# Nanobody design against a bacterial DNA repair methyltransferase

The binder covered a surface of a bacterial methylated-DNA--[protein]-cysteine S-methyltransferase formed by two helices near the N-terminus, the loop between them and a lysine at the end of the chain. Nothing here was measured: every structure and outcome was computed.

Target: MDFAKIVLEHVSKIPCGKVLTYKELASATGRPRAYRAVGNALHHNPRPLEVPCHRVIKSDGRVGGYIYGSKKKIGLLRQEGIKIEHGRIRNFTK

Starting nanobody: QVQLVESGGGLVQPGRSLRLSCAASGYTLSDEAIAWYRQAPGKQRELVASIDRYDITYYADSVKGRFTISRDNGKNTVYLQMNSLKPEDTAVYYCNVGVENYWGQGTQVTVSS

This is the structural model for those sequences.
Amino acid sequence: MDFAKIVLEHVSKIPCGKVLTYKELASATGRPRAYRAVGNALHHNPRPLEVPCHRVIKSDGRVGGYIYGSKKKIGLLRQEGIKIEHGRIRNFTK
Amino acid sequence: QVQLVESGGGLVQPGRSLRLSCAASGYTLSDEAIAWYRQAPGKQRELVASIDRYDITYYADSVKGRFTISRDNGKNTVYLQMNSLKPEDTAVYYCNVGVENYWGQGTQVTVSS
């Protein structure tokens, strides 16, 4: 419970047009190997319009899943100026 | 080769300040989530503070308002400013790059009257 709140609070601060990976978010919230728990916290986000879980992506640049589906996630990211090709952020170097 | 080197620890009286440094060589910290952990004798290692590549920070409740994490990209270094130190802050402090799971050797902080 407290971990999920910490994760969502951190995600709420990610700027528009920027992304973090699940690994980075796990590290920043104190459980660096808890990728699944981070994913669960994002999947059960009660406020998807307020907390921008679409800005959390996979470490290889693939956009990954989203509570409203991958197509919606890609659309939101593109609206923020992020270029995506074949489900992957273009020129991703993280 | 990649190295994280912590420094700045020491023995201080309660209420004093210390500034810890974590200097990296062999890669760039500015694109990383960097964390300070601490481990007191007989206790599990705990997260103290973290900073991500957008300078979004997190602090454990026990240190909020007293500790500040910061980054100097020009020196490839992350700092932990520790004010109003308490005996409960006594621990070995470690710098960590969580994505790559790199750890420094640790620096001892002892707060004792």

Nanobody residues are numbered sequentially, without an antibody scheme. Each candidate made two changes to the parent, the best design at that point, so explanations are inferences.

## 1. I56F/G98P

The modeling suggested that I56F/G98P greatly loosened binding. In the parent, I56 of CDR2 lay against the target's H10, K13 and I14, while G98 of CDR3 grazed its S27 and P32. The candidate had no reliable bound structure. A phenyl ring may have crowded the first site, or proline distorted CDR3.

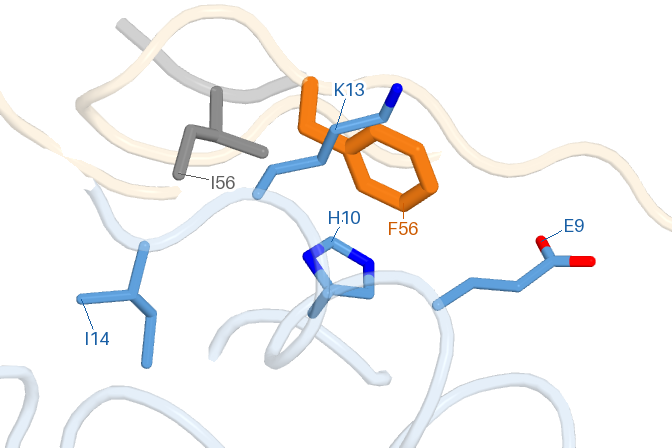
I56F near target E9, H10, K13 and I14, with the old side chain gray, the new one orange and target residues blue. Throughout, dashed lines are the polar contacts of just the one model drawn; a bond that most other predictions lack is treated as absent in the text.

## 2. E32L/A33R

With E32L/A33R introduced, predicted affinity fell sharply. In CDR1, E32 had formed a salt bridge with target K94, and A33 had only brushed the helix bearing E24, S27 and A28. No dependable complex emerged. Leucine could not pair with the lysine, and arginine may have been too long to fit against the helix.

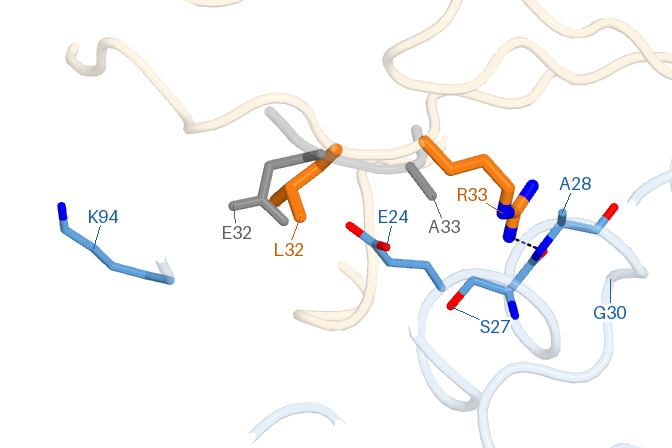
E32L/A33R with target E24, S27, A28, G30 and K94.

## 3. E32Q/I56E

Following E32Q/I56E, modeled binding was severely impaired, and the nanobody's placement became uncertain. Glutamine kept the shape of E32 but removed the charge facing target K94. Glutamate put a charge where I56 had made nonpolar contact with target H10, K13 and I14, and the nearby lysine apparently did not rescue it.

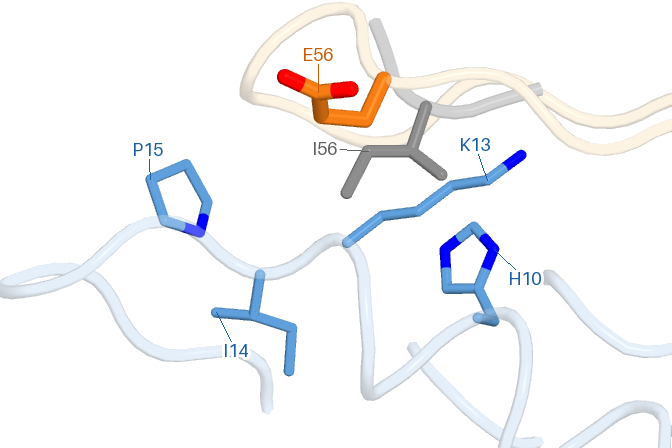
I56E beside target H10, K13, I14 and P15.

## 4. D31E/G98V

The calculations indicated that D31E/G98V weakened binding greatly. No trustworthy complex was found. D31 in CDR1 had hydrogen-bonded to target K94 through its backbone, which glutamate could in principle also do. That cast suspicion on valine, since G98 may have had little room beside target S27 and P32.

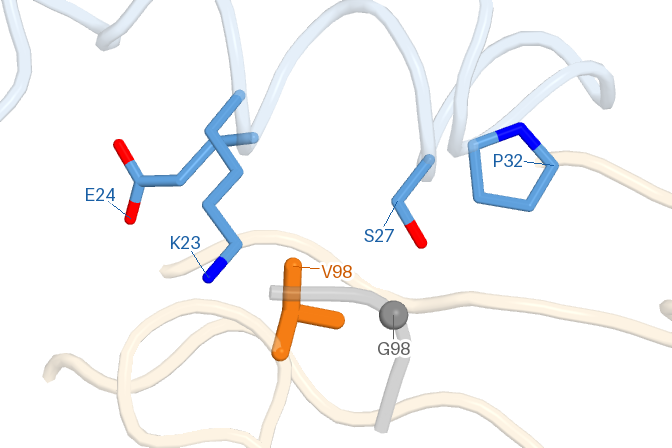
G98V near target K23, E24, S27 and P32.

## 5. S50D/R53Y

With S50D/R53Y in CDR2, expected affinity dropped steeply, and the binding mode was unresolved. S50 had hydrogen-bonded to the backbone of target A28, while R53 had bonded to the backbone of V19 and formed a salt bridge with E24. Aspartate is normally unable to donate a hydrogen bond, and tyrosine lacks the charge for the bridge.

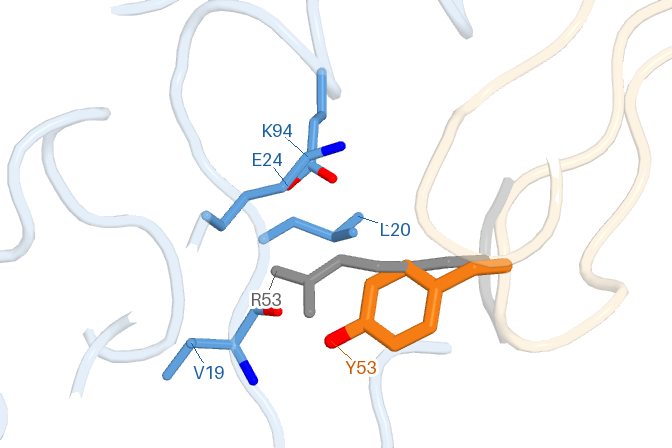
R53Y laid onto the parent's pose, with target V19, L20, E24 and K94.

## 6. A33I/N101D

Following A33I/N101D, predicted binding improved greatly, and this candidate became the parent. Where alanine had hardly reached, I33 rested against target E24, S27 and A28, plausibly filling a gap along the helix. Framework L47 gained contact with target T29, and R53 shifted its packing from E24 to L20 and K94 while keeping the salt bridge. Position 101 in CDR3 made no lasting target contact before or after, though an indirect contribution remained possible.

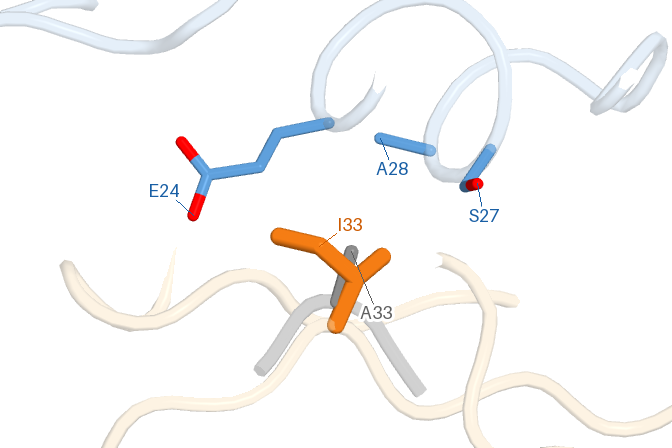
A33I with target E24, S27 and A28.

## 7. D31Q/V99Y

The modeled complex suggested that D31Q/V99Y loosened binding. Q31 lost the backbone bond to target K94, and in CDR3, Y99 leaned on target K23 where valine had met E24. The contacts of L47 with T29 and R53 with K94 also disappeared. The larger ring may have nudged the nanobody out of position.

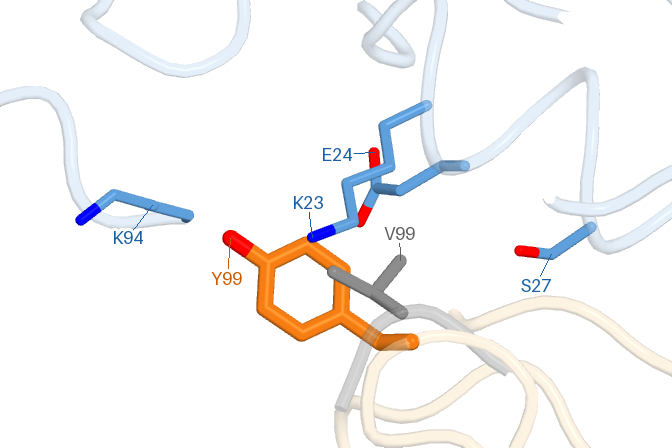
D31Q/V99Y's tyrosine change, with target K23, E24, S27 and K94.

## 8. Y54S/Y58L

With Y54S/Y58L in CDR2, computed affinity fell a long way. Y54 had covered the target loop at P15, K18, V19 and L20 and hydrogen-bonded to the V19 backbone, whereas serine touched only P15. L58 met target T29 in place of I6. Uncovering the loop was a likely cost.

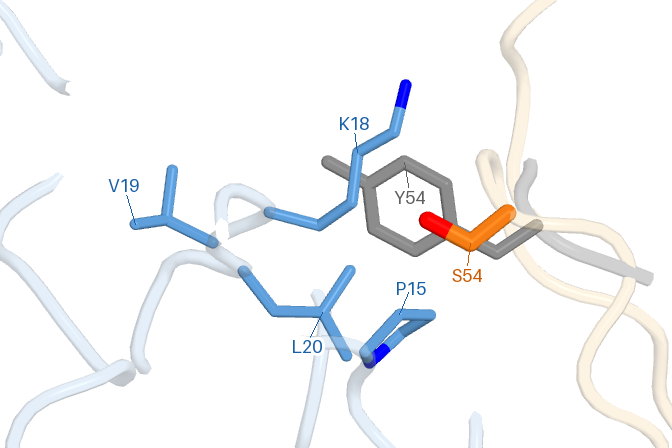
Y54S beside target P15, K18, V19 and L20.

## 9. Y54I/I56L

Following Y54I/I56L, predicted binding was essentially unchanged, and the parent was retained. I54 kept contact with target K18 and L20 but lost P15 and V19, including the hydrogen bond. L56 held target K13 and I14 but not H10, and the binder's D52 gained contact with L20. Nonpolar bulk at 54 thus seemed to matter more than the hydrogen bond.

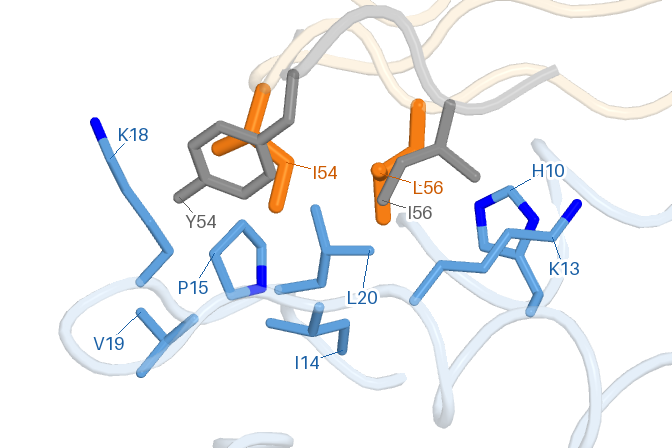
Y54I/I56L with target H10, K13, I14, P15, K18, V19 and L20.

## 10. D31S/S50R

The modeling suggested that D31S/S50R loosened binding drastically. It yielded no credible complex. D31 had bonded to target K94 only through its backbone, while S50 had sat directly against A28. Arginine probably needed far more room than that site offered.

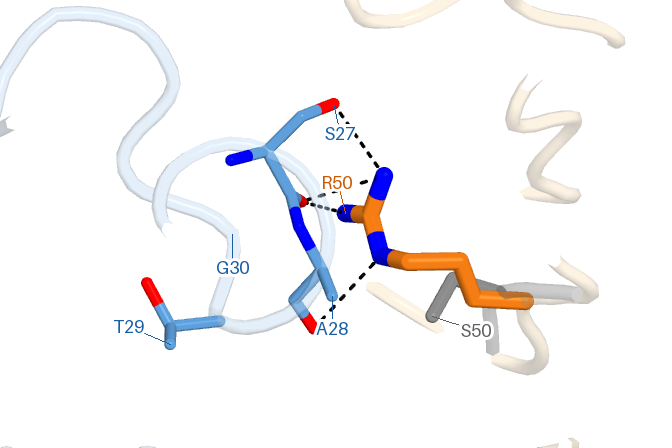
S50R near target S27, A28, T29 and G30.

## 11. E32H/Y54S

With E32H/Y54S introduced, expected affinity declined sharply, and the nanobody could not be placed reliably. Histidine removed the negative charge paired with target K94, and serine again removed the ring covering P15, K18, V19 and L20. Either loss could have been responsible.

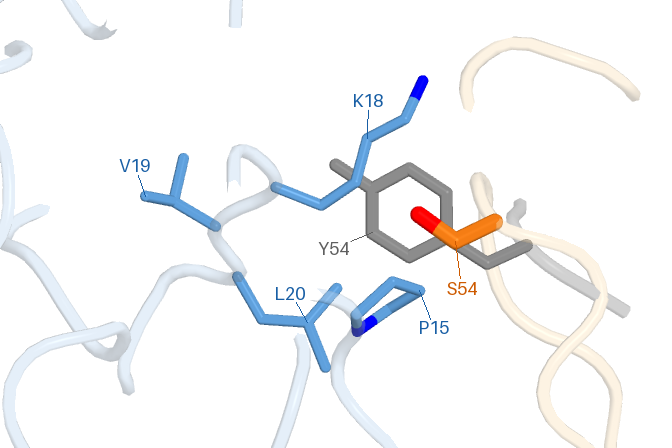
Y54S with target P15, K18, V19 and L20.

## 12. S50D/Y58V

Following S50D/Y58V, the modeled complex showed much weaker binding. D50 left target A28 to hydrogen-bond with H10, and V58 traded I6 for M1, E9 and H10. Framework Y37 reached target G30, L47 moved from T29 and G30 to I6, and I33 lost S27. The nanobody appeared to have slid, and its new contacts did not compensate.

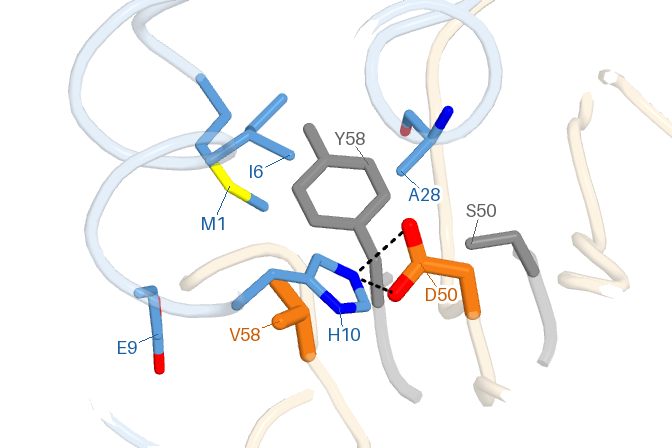
S50D/Y58V with target M1, I6, E9, H10 and A28.

## 13. R53N/Y54N

The calculations indicated that R53N/Y54N greatly reduced binding. They gave no convincing bound structure. Both original residues had bonded to the backbone of target V19 and touched L20, with R53 also pairing with E24. Short, neutral asparagines presumably supplied neither the reach nor the nonpolar surface, and could not form that salt bridge.

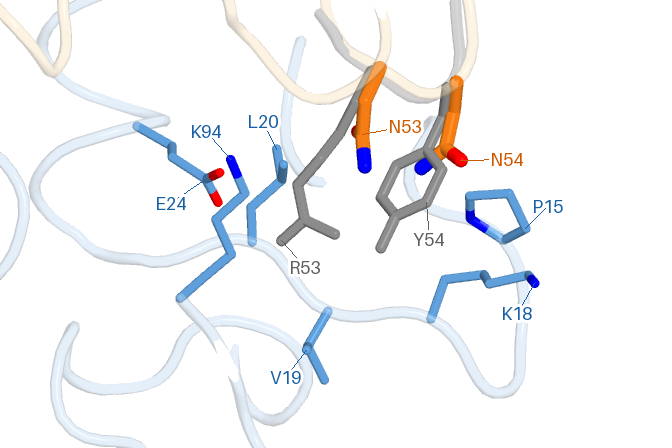
R53N/Y54N laid onto the parent's pose, with target P15, K18, V19, L20, E24 and K94.

## 14. I33P/D52N

With I33P/D52N introduced, predicted affinity fell steeply, and no arrangement was well supported. Proline replaced the side chain lying along target E24, S27 and A28 and may have bent CDR1. In CDR2, D52 had hydrogen-bonded to target H10, a bond that neutral asparagine might make less effectively.

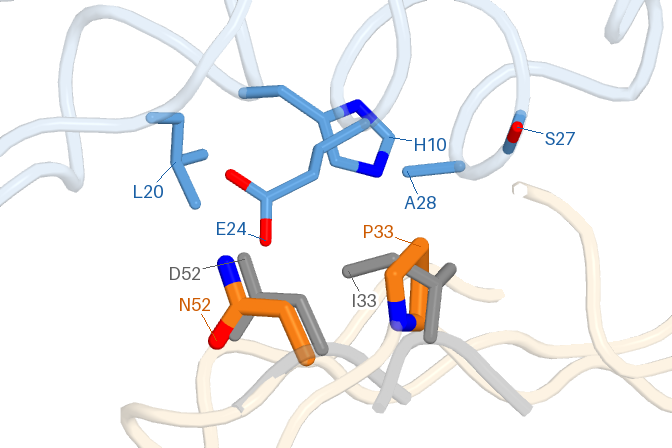
I33P/D52N with target H10, L20, E24, S27 and A28.

## 15. D31S/Y58D

Following D31S/Y58D, computed binding stayed about level, and the parent remained. S31 lost the bond to target K94, and R53 lost its contact there too. D58 gave up target I6 but hydrogen-bonded to H10, against which D52 now also rested. The gains may have offset the losses. Tolerance of D31S here pointed to S50R as the likelier problem in candidate 10.

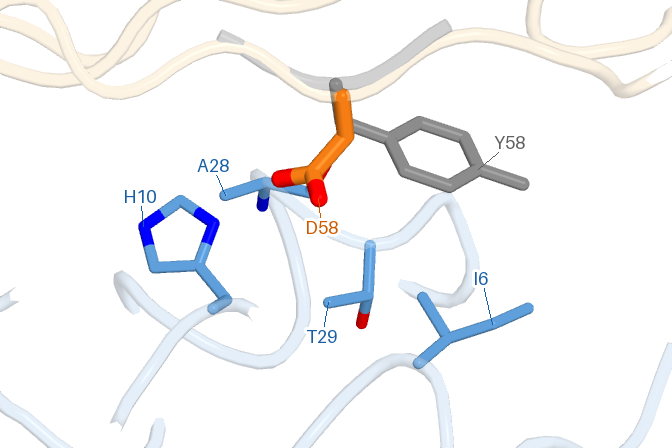
Y58D near target I6, H10, A28 and T29.

## 16. D31R/I56W

The modeling suggested that D31R/I56W loosened binding severely. The complex was left undefined. Arginine put a positive charge near target K94, where D31 had bonded. Tryptophan, like phenylalanine earlier, may have been too large for the I56 site against target H10, K13 and I14.

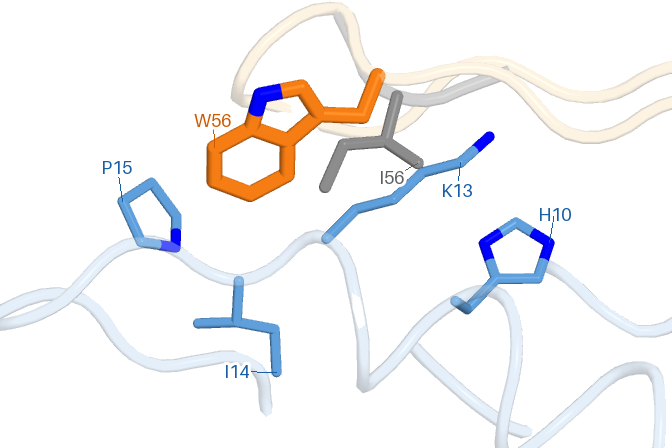
I56W beside target H10, K13, I14 and P15.

## 17. I33V/Y58F

With I33V/Y58F introduced, predicted affinity rose, and this candidate became the parent. V33 still lay against target E24, S27 and A28, and F58 against I6. Contact with target L20 passed from R53 to D52. These similar contacts did not explain the gain, though trimming a methyl group and a hydroxyl may have eased the fit.

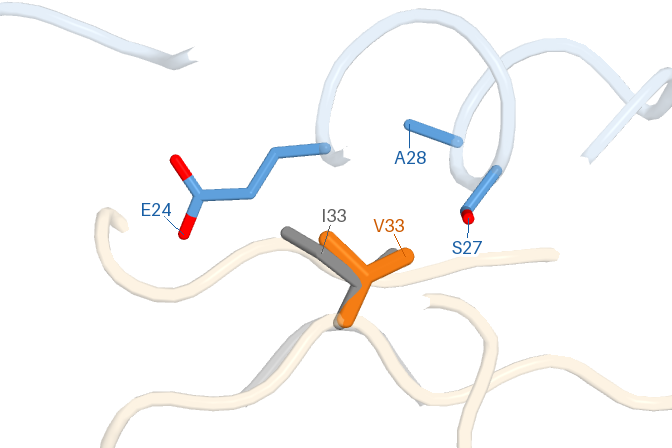
I33V with target E24, S27 and A28.

## 18. R53Y/F58T

Following R53Y/F58T, modeled binding was greatly impaired. Y53 touched target L20, E24 and K94 and hydrogen-bonded to E24, but lost arginine's salt bridge and V19 backbone bond. T58 left target I6 to bond with H10. Although Y37 gained a bond to the target's G30 backbone, the E32 salt bridge with K94 vanished, as did the L47–T29 and D52–L20 contacts. Neutral hydrogen bonds seemed a poor exchange for the charge pairs.

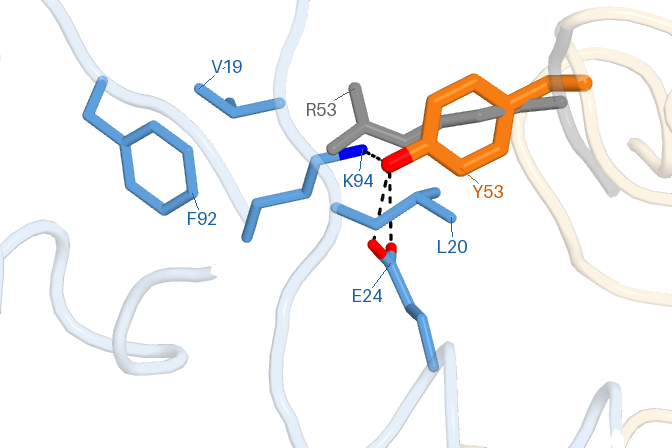
R53Y near target V19, L20, E24, F92 and K94.

## The best design and what the target wants

Candidate 17, carrying A33V/Y58F/N101D relative to the start, was the best overall. It had a confidently modeled interface and was predicted to bind far better than the starting nanobody.

Final nanobody: QVQLVESGGGLVQPGRSLRLSCAASGYTLSDEVIAWYRQAPGKQRELVASIDRYDITFYADSVKGRFTISRDNGKNTVYLQMNSLKPEDTAVYYCNVGVEDYWGQGTQVTVSS

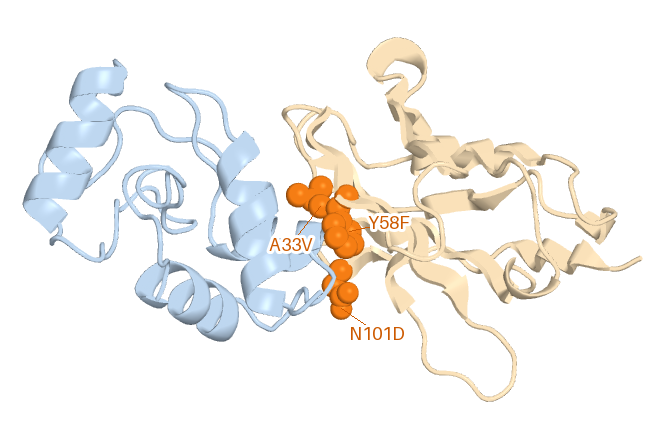
The final complex, with the target pale blue, the binder pale orange and side chains that differ from the start as orange spheres.

The predictions favored an interface carried mainly by CDR2, though no change was tested alone. Its polar anchors were a small hydrogen-bonding S50 at target A28, D52 at H10, and R53 reaching both E24 and the V19 backbone. In CDR1, an acidic E32 paired with target K94.

Around those anchors, the models favored closely fitting nonpolar side chains: valine or isoleucine at 33 against the target helix, tyrosine or isoleucine at 54 over the loop, and isoleucine or leucine at 56 beside K13 and I14. The best design had F58 against target I6, although aspartate bonding to H10 was tolerated alongside D31S. L47 and V99 completed the contact surface, while the backbone bond from 31 appeared dispensable.

The predictions argued against removing the charges at 32, 52 or 53, and against arginine or proline at 33, charged residues at 50, small polar residues at 54, and aromatics or glutamate at 56. They also favored keeping glycine at 98 and avoiding tyrosine at 99.